Researcher: How does an antibody grip a site where acidic and basic side chains sit side by side, close to exposed hydrophobic ones? The target is an ABM domain-containing protein from Gammaproteobacteria.

Target sequence: MSQNVVEIVKFKLAPGVSEQDFLPLNEAFQAFIAEQPGLLYRSLAKQPDNHGYIDVIYWQSMEDSKRTAEAFNNSAACMDFLALIDKDSVVMTHNMIIAQSACTG

Starting antibody Fv: VH: QVQLVQSGAEVKKPGSSVKVSCKASGYEGGTTHASWVRQAPGQGLEYLGYIFLDTGIRNYNDKFKGRVTITADKSTSTAYMELSSLRSEDTAVYYCARAASDDDSGGMGVWGQGTMVTVSS VL: DVVMTQSPLSLPVTLGQPASISCRSSQSLSRSKRKNVVYWFQQRPGQSPRRLIYKNSNRASGVPDRFSGSGSGTDFTLKISRVEAEDVGVYYCMQDAFILDTFGQGTKLEIK

Here is the predicted structure of the unmutated complex.
């Protein structure tokens, strides 16, 4: 059985970059990732007190996440998005999901 | 204590390729990004590119125009740099660099020992 | 492309005296007003580079407090308040752009 995966990325914006500069590029990245096979859900959250952001991305499988990362390398929109991020602040994990509630929303 | 150990020196002919490895130990997790830098004999430092080990997301210095390939194997905490179509001016020491610890917010805080690549006929 | 220009390129100093190394970027980054951040590295003879300062003014762990970094905009400075024999080597500034991280050409510090 394929196991679902949660990708968690913590990061800060590059020095001098405002959230207002960043959000349009995040929307372009959202359009990119919405087209990727195996995406289940994405939430981009802002940490309190200017501590940065947490991007939470749910994937059908680890393979879907890895394939999307390769597609990321070839997308101008993704590279523009990444250019506004402080690459030295990035902390990333991929975690197997072992329990999940139903969304009744 | 993070340590970076690189593969041994290489002597190569023009037109061939070289692949240098950089294995990290001492990380608990979280820190995902490795950089590659080179230094020709008697010259300054030149940035080649970086990779996030977790995803393989990477960027290269345009100067190398598809001659450089940076890859990673997260399971062994190893980054690789491959340079193809070698020329004599590619003779250099090649370094990898990563964050010094999981808490290091600066980057390039620890460097490998360097790998000498000599390109000669 | 951001060019980092160091001065001086050769810096002979008497032991115990201060030293100052300047680094100037050809322009501030940025399409989105991204600001330059500068790192300083020391390379002792025969050794790998060592990070001294990151993000303009933060001293790396284990670096003596006689080293300090400052600057903003296009002009950045590394200062050594009292040069010791172990400080001999080449010093590099680097601007930390996402794709175009670039180094200055280096400043060789020597004891007179």
């Amino acid at each position: 059985m394929s196991q679902n995966v949660v990708e968690i990325v913590k990061f800060k914006l590059a020095p001098g970059v405002s959230e207002q500069d960043f959000l349009p590029l995040n929307e372009a990245f959202q359009a990119f990732i919405a087209e990727q096979p195996g995406l289940l859900y994405r939430s981009l959250a802002k940490q309190p007190d200017n501590h940065g952001y947490i991007d939470v991305i749910y994937w059908q499988s680890m393979e879907d996440s890895k394939r999307t990362a390769e597609a990321f390398n070839n997308s101008a929109a993704c590279m523009d998005f990444l250019a506004l991020i402080d690459k030295d602040s990035v902390v990333m994990t991929h975690n197997m999901i072992i329990a999940q509630s139903a969304c009744t929303g | 204590q993070v340590q970076l150990v690189q593969s041994g020196a290489e002597v190569k002919k023009p037109g061939s390729s070289v692949k240098v490895s950089c294995k990290a130990s001492g990380y608990e997790g979280g820190t995902t990004h490795a950089s590659w830098v080179r230094q020709a004999p008697g010259q300054g430092l030149e940035y080649l590119g970086y990779i996030f080990l977790d995803t393989g997301i990477r960027n290269y210095n345009d100067k190398f125009k598809g001659r450089v390939t940076i890859t990673a194997d997260k399971s062994t905490s190893t980054a690789y740099m491959e340079l193809s179509s070698l020329r004599s001016e590619d003779t250099a020491v090649y370094y990898c660099a990563r964050a010094a610890s999981d808490d290091d917010s600066g980057g390039m805080g620890v460097w490998g020992q360097g790998t000498m690549v000599t390109v000669s006929s | 492309d951001v060019v980092m220009t160091q001065s001086p390129l050769s810096l002979p100093v008497t032991l115990g005296q201060p030293a100052s190394i300047s680094c100037r970027s050809s322009q501030s980054l940025s399409r989105s007003k991204r600001k330059n951040v500068v790192y300083w590295f020391q390379q002792r003879p025969g050794q790998s580079p060592r990070r001294l300062i990151y993000k303009n003014s933060n001293r790396a762990s284990g670096v003596p407090d006689r080293f300090s970094g400052s600057g903003s905009g296009t002009d950045f400075t590394l200062k050594i308040s009292r040069v010791e024999a172990e400080d001999v080597g080449v010093y590099y500034c680097m601007q930390d752009a996402f794709i175009l991280d670039t180094f200055g050409q280096g400043t060789k510090l020597e004891i007179k």

Modeller: It has to satisfy the charges while covering the nonpolar surface. All structures and binding effects here are computed predictions, not measurements. Numbering runs sequentially along each chain, without an antibody scheme.

Researcher: Heavy-chain H33 rests against target K87 and D88. Which way does binding move with H to F at position 33?

Modeller: Sharply downward, in the prediction. Phenylalanine keeps target K87 but loses D88, and light-chain R34 ends up near the like charge of that lysine. A wholly nonpolar ring probably suits this charged spot poorly.

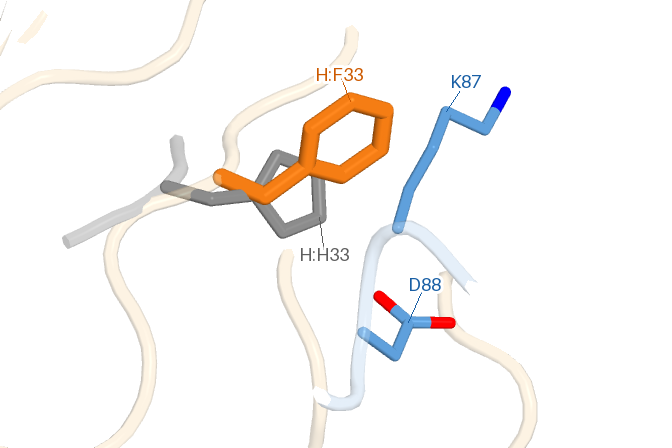
Heavy-chain H to F at position 33 beside target K87 and D88, with the old side chain gray, the new one orange and target residues blue. Throughout, dashed lines are the polar contacts of just the one model drawn; the description keeps to bonds found in a majority of the models.

Researcher: Heavy-chain I57 touches target A69 and F72. Explain what I to F at position 57 does.

Modeller: It greatly impairs predicted binding. No reliable pose emerges, so crowding by the larger ring is only a guess.

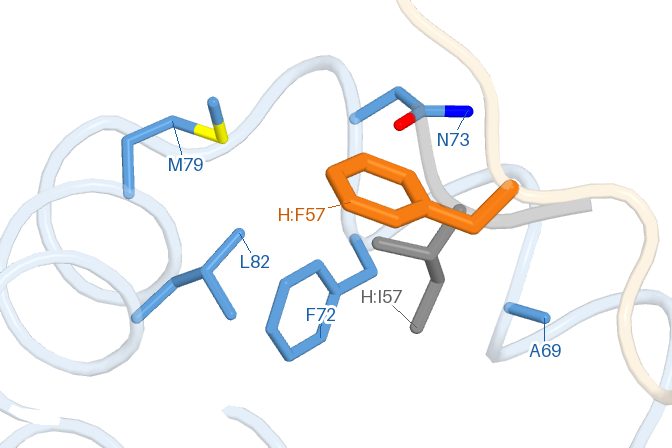
Heavy-chain I to F at position 57, with target A69, F72, N73, M79 and L82.

Researcher: Heavy-chain T55 lies against target M92. With T to S at position 55, would binding suffer?

Modeller: No, it is predicted to improve, and this candidate becomes the incumbent. Serine still touches target M92, while heavy-chain T31 and D54 gain hydrogen bonds to the target backbone at M92 and H94. Dropping a methyl group may let the loops settle against that strand.

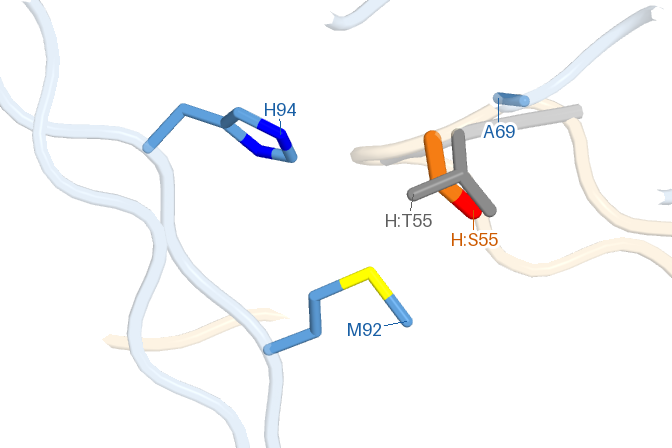
Heavy-chain T to S at position 55, with target A69, M92 and H94.

Researcher: In this incumbent, heavy-chain I57 touches just target F72. Does I to F at position 57 do anything here?

Modeller: Yes, it severely weakens modelled binding. Again the pose is too uncertain for contacts to explain why.

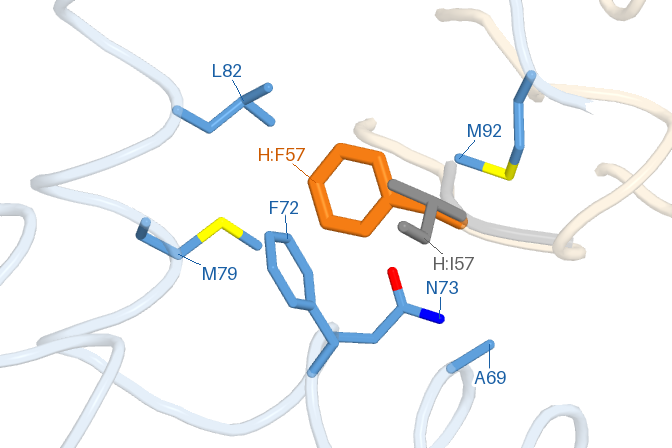
Heavy-chain I to F at position 57, with target residues including F72, L82 and M92.

Researcher: Light-chain R34 touches target A14 and hydrogen-bonds to the backbone of target A83. Would R to Y at position 34 make binding worse or better?

Modeller: Worse, as computed. Tyrosine finds no lasting contact, and light-chain R31 and K33 lose their salt bridges to target D80 and D21. Arginine's long, flexible side chain may anchor the whole loop.

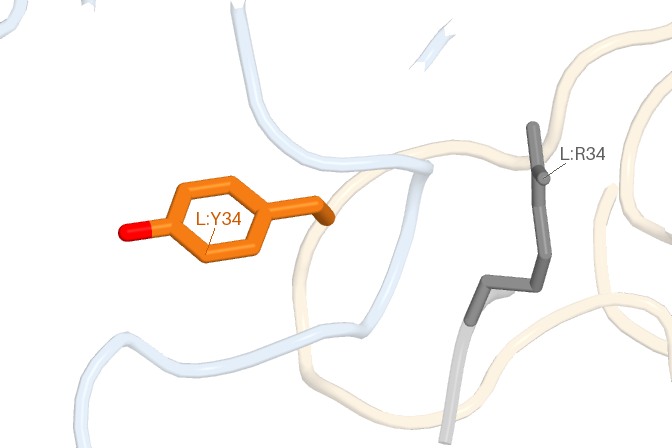
Light-chain R to Y at position 34, with the old binder overlaid on the new pose and no target residue near enough to draw.

Researcher: Heavy-chain R58 forms a salt bridge with target E70 and a backbone hydrogen bond to target N73. Is R to T at position 58 worth synthesizing for tighter binding?

Modeller: No, it is expected to bind far worse. Threonine keeps the backbone bond, but it is short and uncharged, and the lost salt bridge is the likely cost.

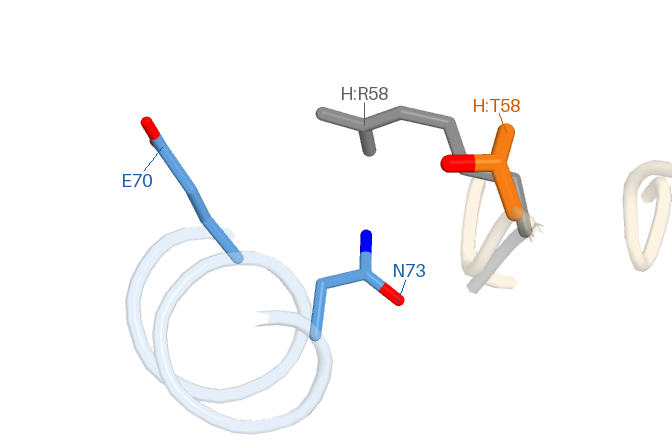
Heavy-chain R to T at position 58, with target E70 and N73.

Researcher: Heavy-chain D54 lies along target M92, T93 and H94, hydrogen-bonding to that histidine's side chain and backbone. Heavy-chain D103 has no stable contact. Where does binding go with D to E at position 54 plus D to F at position 103?

Modeller: Upward, by prediction, so both enter the incumbent. Glutamate keeps the same contacts, and phenylalanine makes no steady one. The contacts don't explain the gain, and neither substitution can be credited alone.

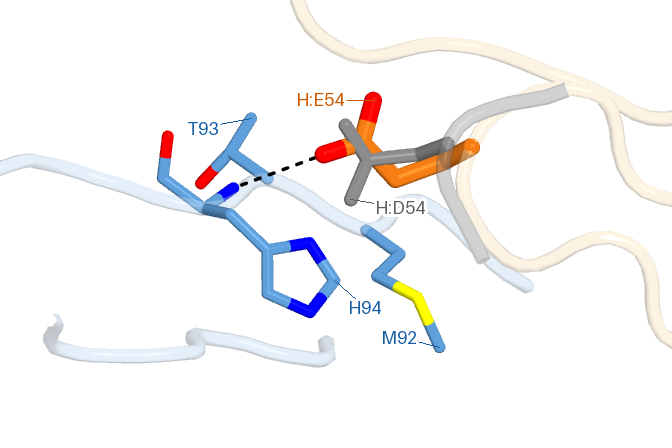
Heavy-chain D to E at position 54, with target M92, T93 and H94.

Researcher: Heavy-chain Y50 leans on target K87. What does Y to D at position 50 do?

Modeller: It leaves predicted binding about unchanged, so tyrosine stays. Aspartate forms a salt bridge with target K87, but heavy-chain H33 lets go of target D88, perhaps cancelling the benefit.

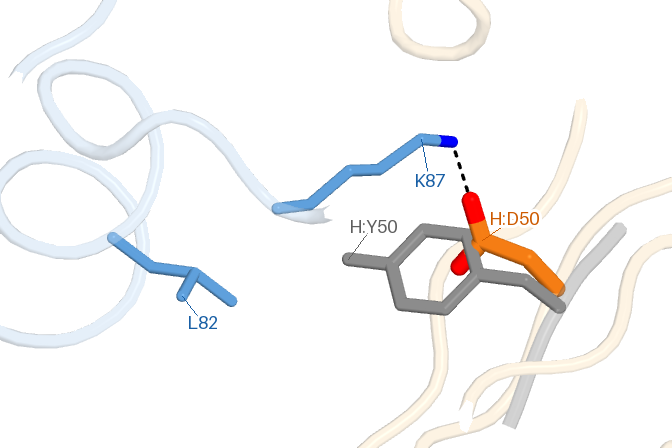
Heavy-chain Y to D at position 50, with target L82 and K87.

Researcher: Heavy-chain R58 holds target E70 and N73, while heavy-chain N59 grazes target M79 and L82. Would binding suffer with R to S at position 58 and N to W at position 59?

Modeller: Yes, the predicted loss is large, and no dependable pose results. Removing arginine's charge would fit the threonine result, though tryptophan's bulk could also contribute.

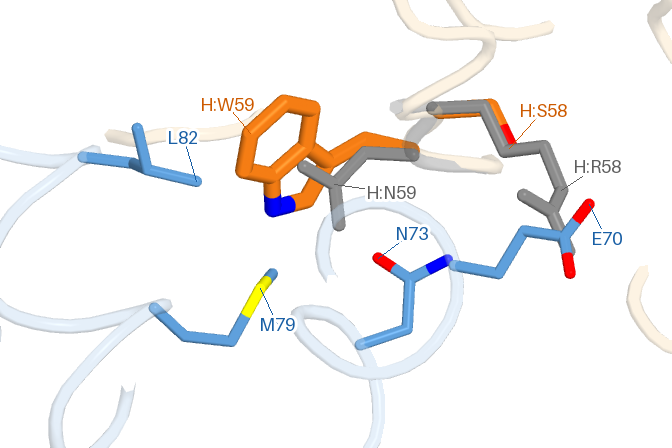
Heavy-chain R to S at position 58 and N to W at position 59, with target E70, N73, M79 and L82.

Researcher: Heavy-chain H33 now touches target K87 and D88 and hydrogen-bonds to the latter. Does H to Y at position 33 change binding at all?

Modeller: Not really; it is modelled as neutral, and histidine stays. Tyrosine preserves the packing and the hydrogen bond. Set beside phenylalanine, this suggests the ring needs a polar group for target D88.

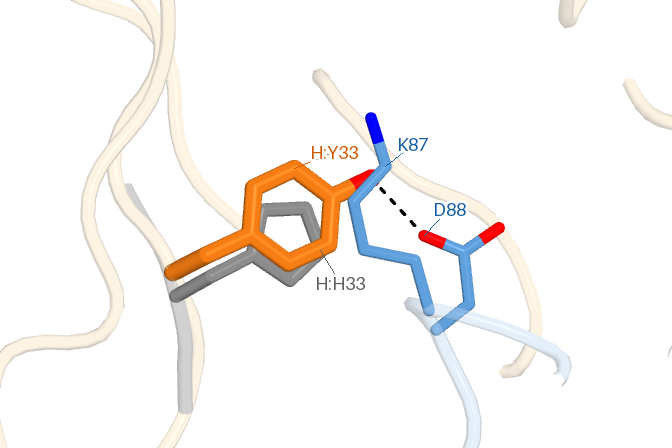
Heavy-chain H to Y at position 33, with target K87 and D88.

Researcher: Heavy-chain A99, in CDR-H3, makes no consistent target contact. Would A to Q at position 99 be worse or better?

Modeller: Better, in the prediction, and it joins the incumbent. Glutamine touches target D88 and hydrogen-bonds to its backbone. Heavy-chain G107 also bonds to that aspartate, and heavy-chain T32 meets target V90 and V91. The longer polar side chain probably spans a gap that alanine cannot.

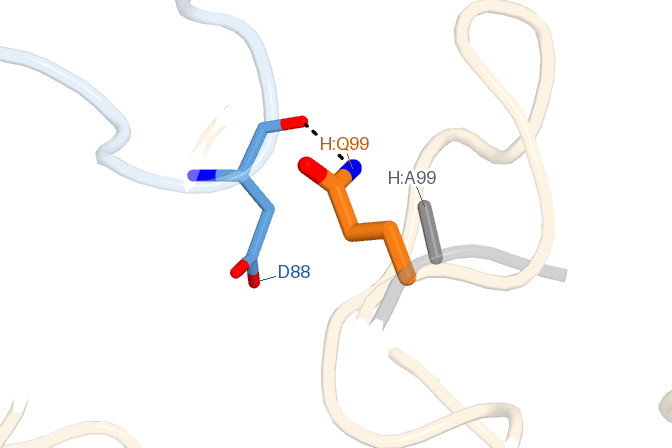
Heavy-chain A to Q at position 99, with target D88.

Researcher: Heavy-chain F52 covers target K87 and V90. Is F to E at position 52 worth making?

Modeller: No, its computed binding is far worse. Glutamate only brushes target M92, and heavy-chain G56 loses its bond to target N73. The valine and the lysine's hydrocarbon stem apparently favor a nonpolar partner here.

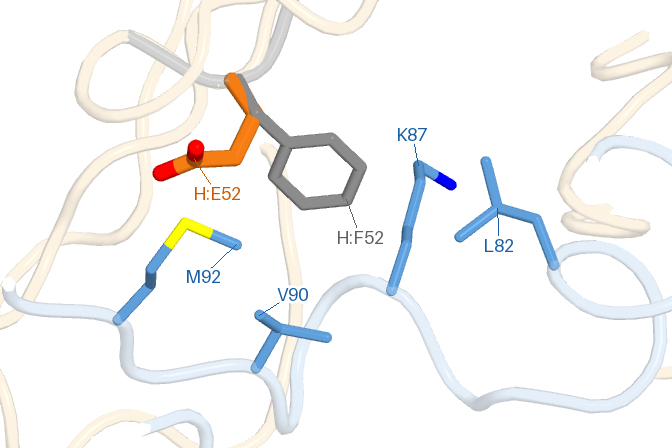
Heavy-chain F to E at position 52, with target L82, K87, V90 and M92.

Researcher: Light-chain I99 has no regular contact with the target. Which way does I to L at position 99 move binding?

Modeller: Nowhere much; the prediction stays flat and the incumbent stands. Leucine doesn't engage the target either, which probably explains it.

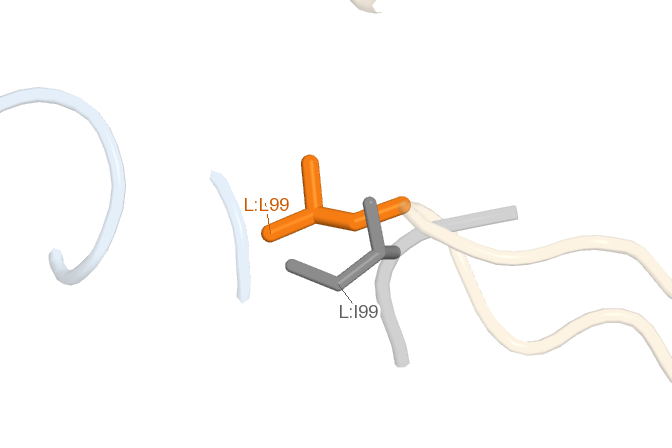
Light-chain I to L at position 99, with no target residue near enough to draw.

Researcher: Heavy-chain I57 still sits against target F72. Explain the effect of I to L at position 57.

Modeller: It impairs predicted binding. Leucine touches target F72, N73 and L82, but heavy-chain G56 loses its backbone bond to that asparagine. Isoleucine's shape may position the loop in a way that neither leucine nor phenylalanine does.

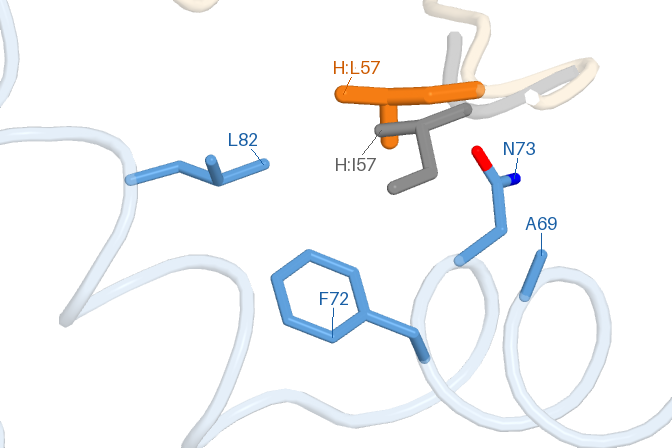
Heavy-chain I to L at position 57, with target A69, F72, N73 and L82.

Researcher: Heavy-chain G106 skims target D88. Light-chain K35 lies on target P15 and G16, bonding backbone to backbone with the proline. Would binding suffer with heavy-chain G to P at position 106 and light-chain K to D at position 35?

Modeller: Yes, it is expected to. The new proline presses on target D88, while the new aspartate still touches target P15 but bonds to the backbone of G16 instead. Light-chain K33 loses its salt bridge with target D21. A disturbed light-chain loop is plausible, but the two effects can't be separated.

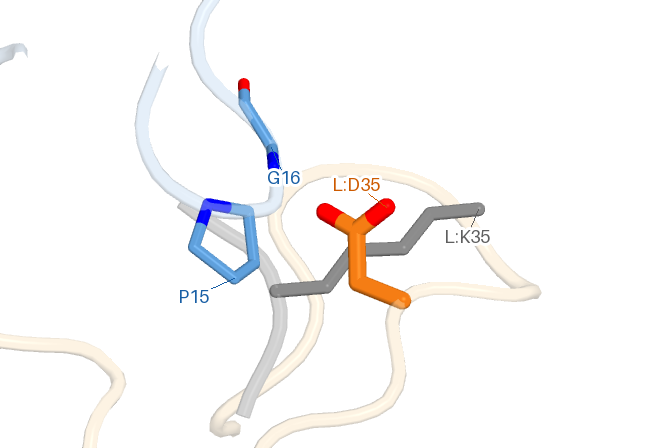
Light-chain K to D at position 35, with target P15 and G16 and the old binder overlaid on the new pose.

Researcher: Which design comes out best overall?

Modeller: The one carrying heavy-chain D to E at position 54, T to S at position 55, A to Q at position 99 and D to F at position 103. It is predicted to bind far better than the start, with a confidently modelled interface.

Final sequence: VH: QVQLVQSGAEVKKPGSSVKVSCKASGYEGGTTHASWVRQAPGQGLEYLGYIFLESGIRNYNDKFKGRVTITADKSTSTAYMELSSLRSEDTAVYYCARQASDFDSGGMGVWGQGTMVTVSS VL: DVVMTQSPLSLPVTLGQPASISCRSSQSLSRSKRKNVVYWFQQRPGQSPRRLIYKNSNRASGVPDRFSGSGSGTDFTLKISRVEAEDVGVYYCMQDAFILDTFGQGTKLEIK

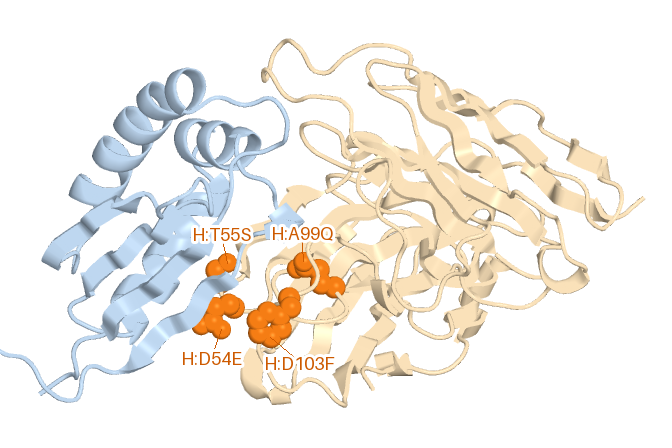
The final complex, with the target pale blue, the binder pale orange and side chains that differ from the start as orange spheres.

Researcher: What does this target want from a binder?

Modeller: Around target K87 and D88, the predictions favor a hydrogen-bonding ring at heavy-chain 33, glutamine at heavy-chain 99 and a nonpolar ring at heavy-chain 52. Along the target strand from M92 to H94, they favor small serine at heavy-chain 55, with glutamate at 54 supported only together with phenylalanine at 103. Target F72 and E70 are best served by isoleucine at heavy-chain 57 and arginine at 58, and the target backbone at A83 by arginine at light-chain 34. The predictions argue against replacing those arginines, reshaping heavy-chain 57, putting an acid at heavy-chain 52 or stripping the polar group from heavy-chain 33.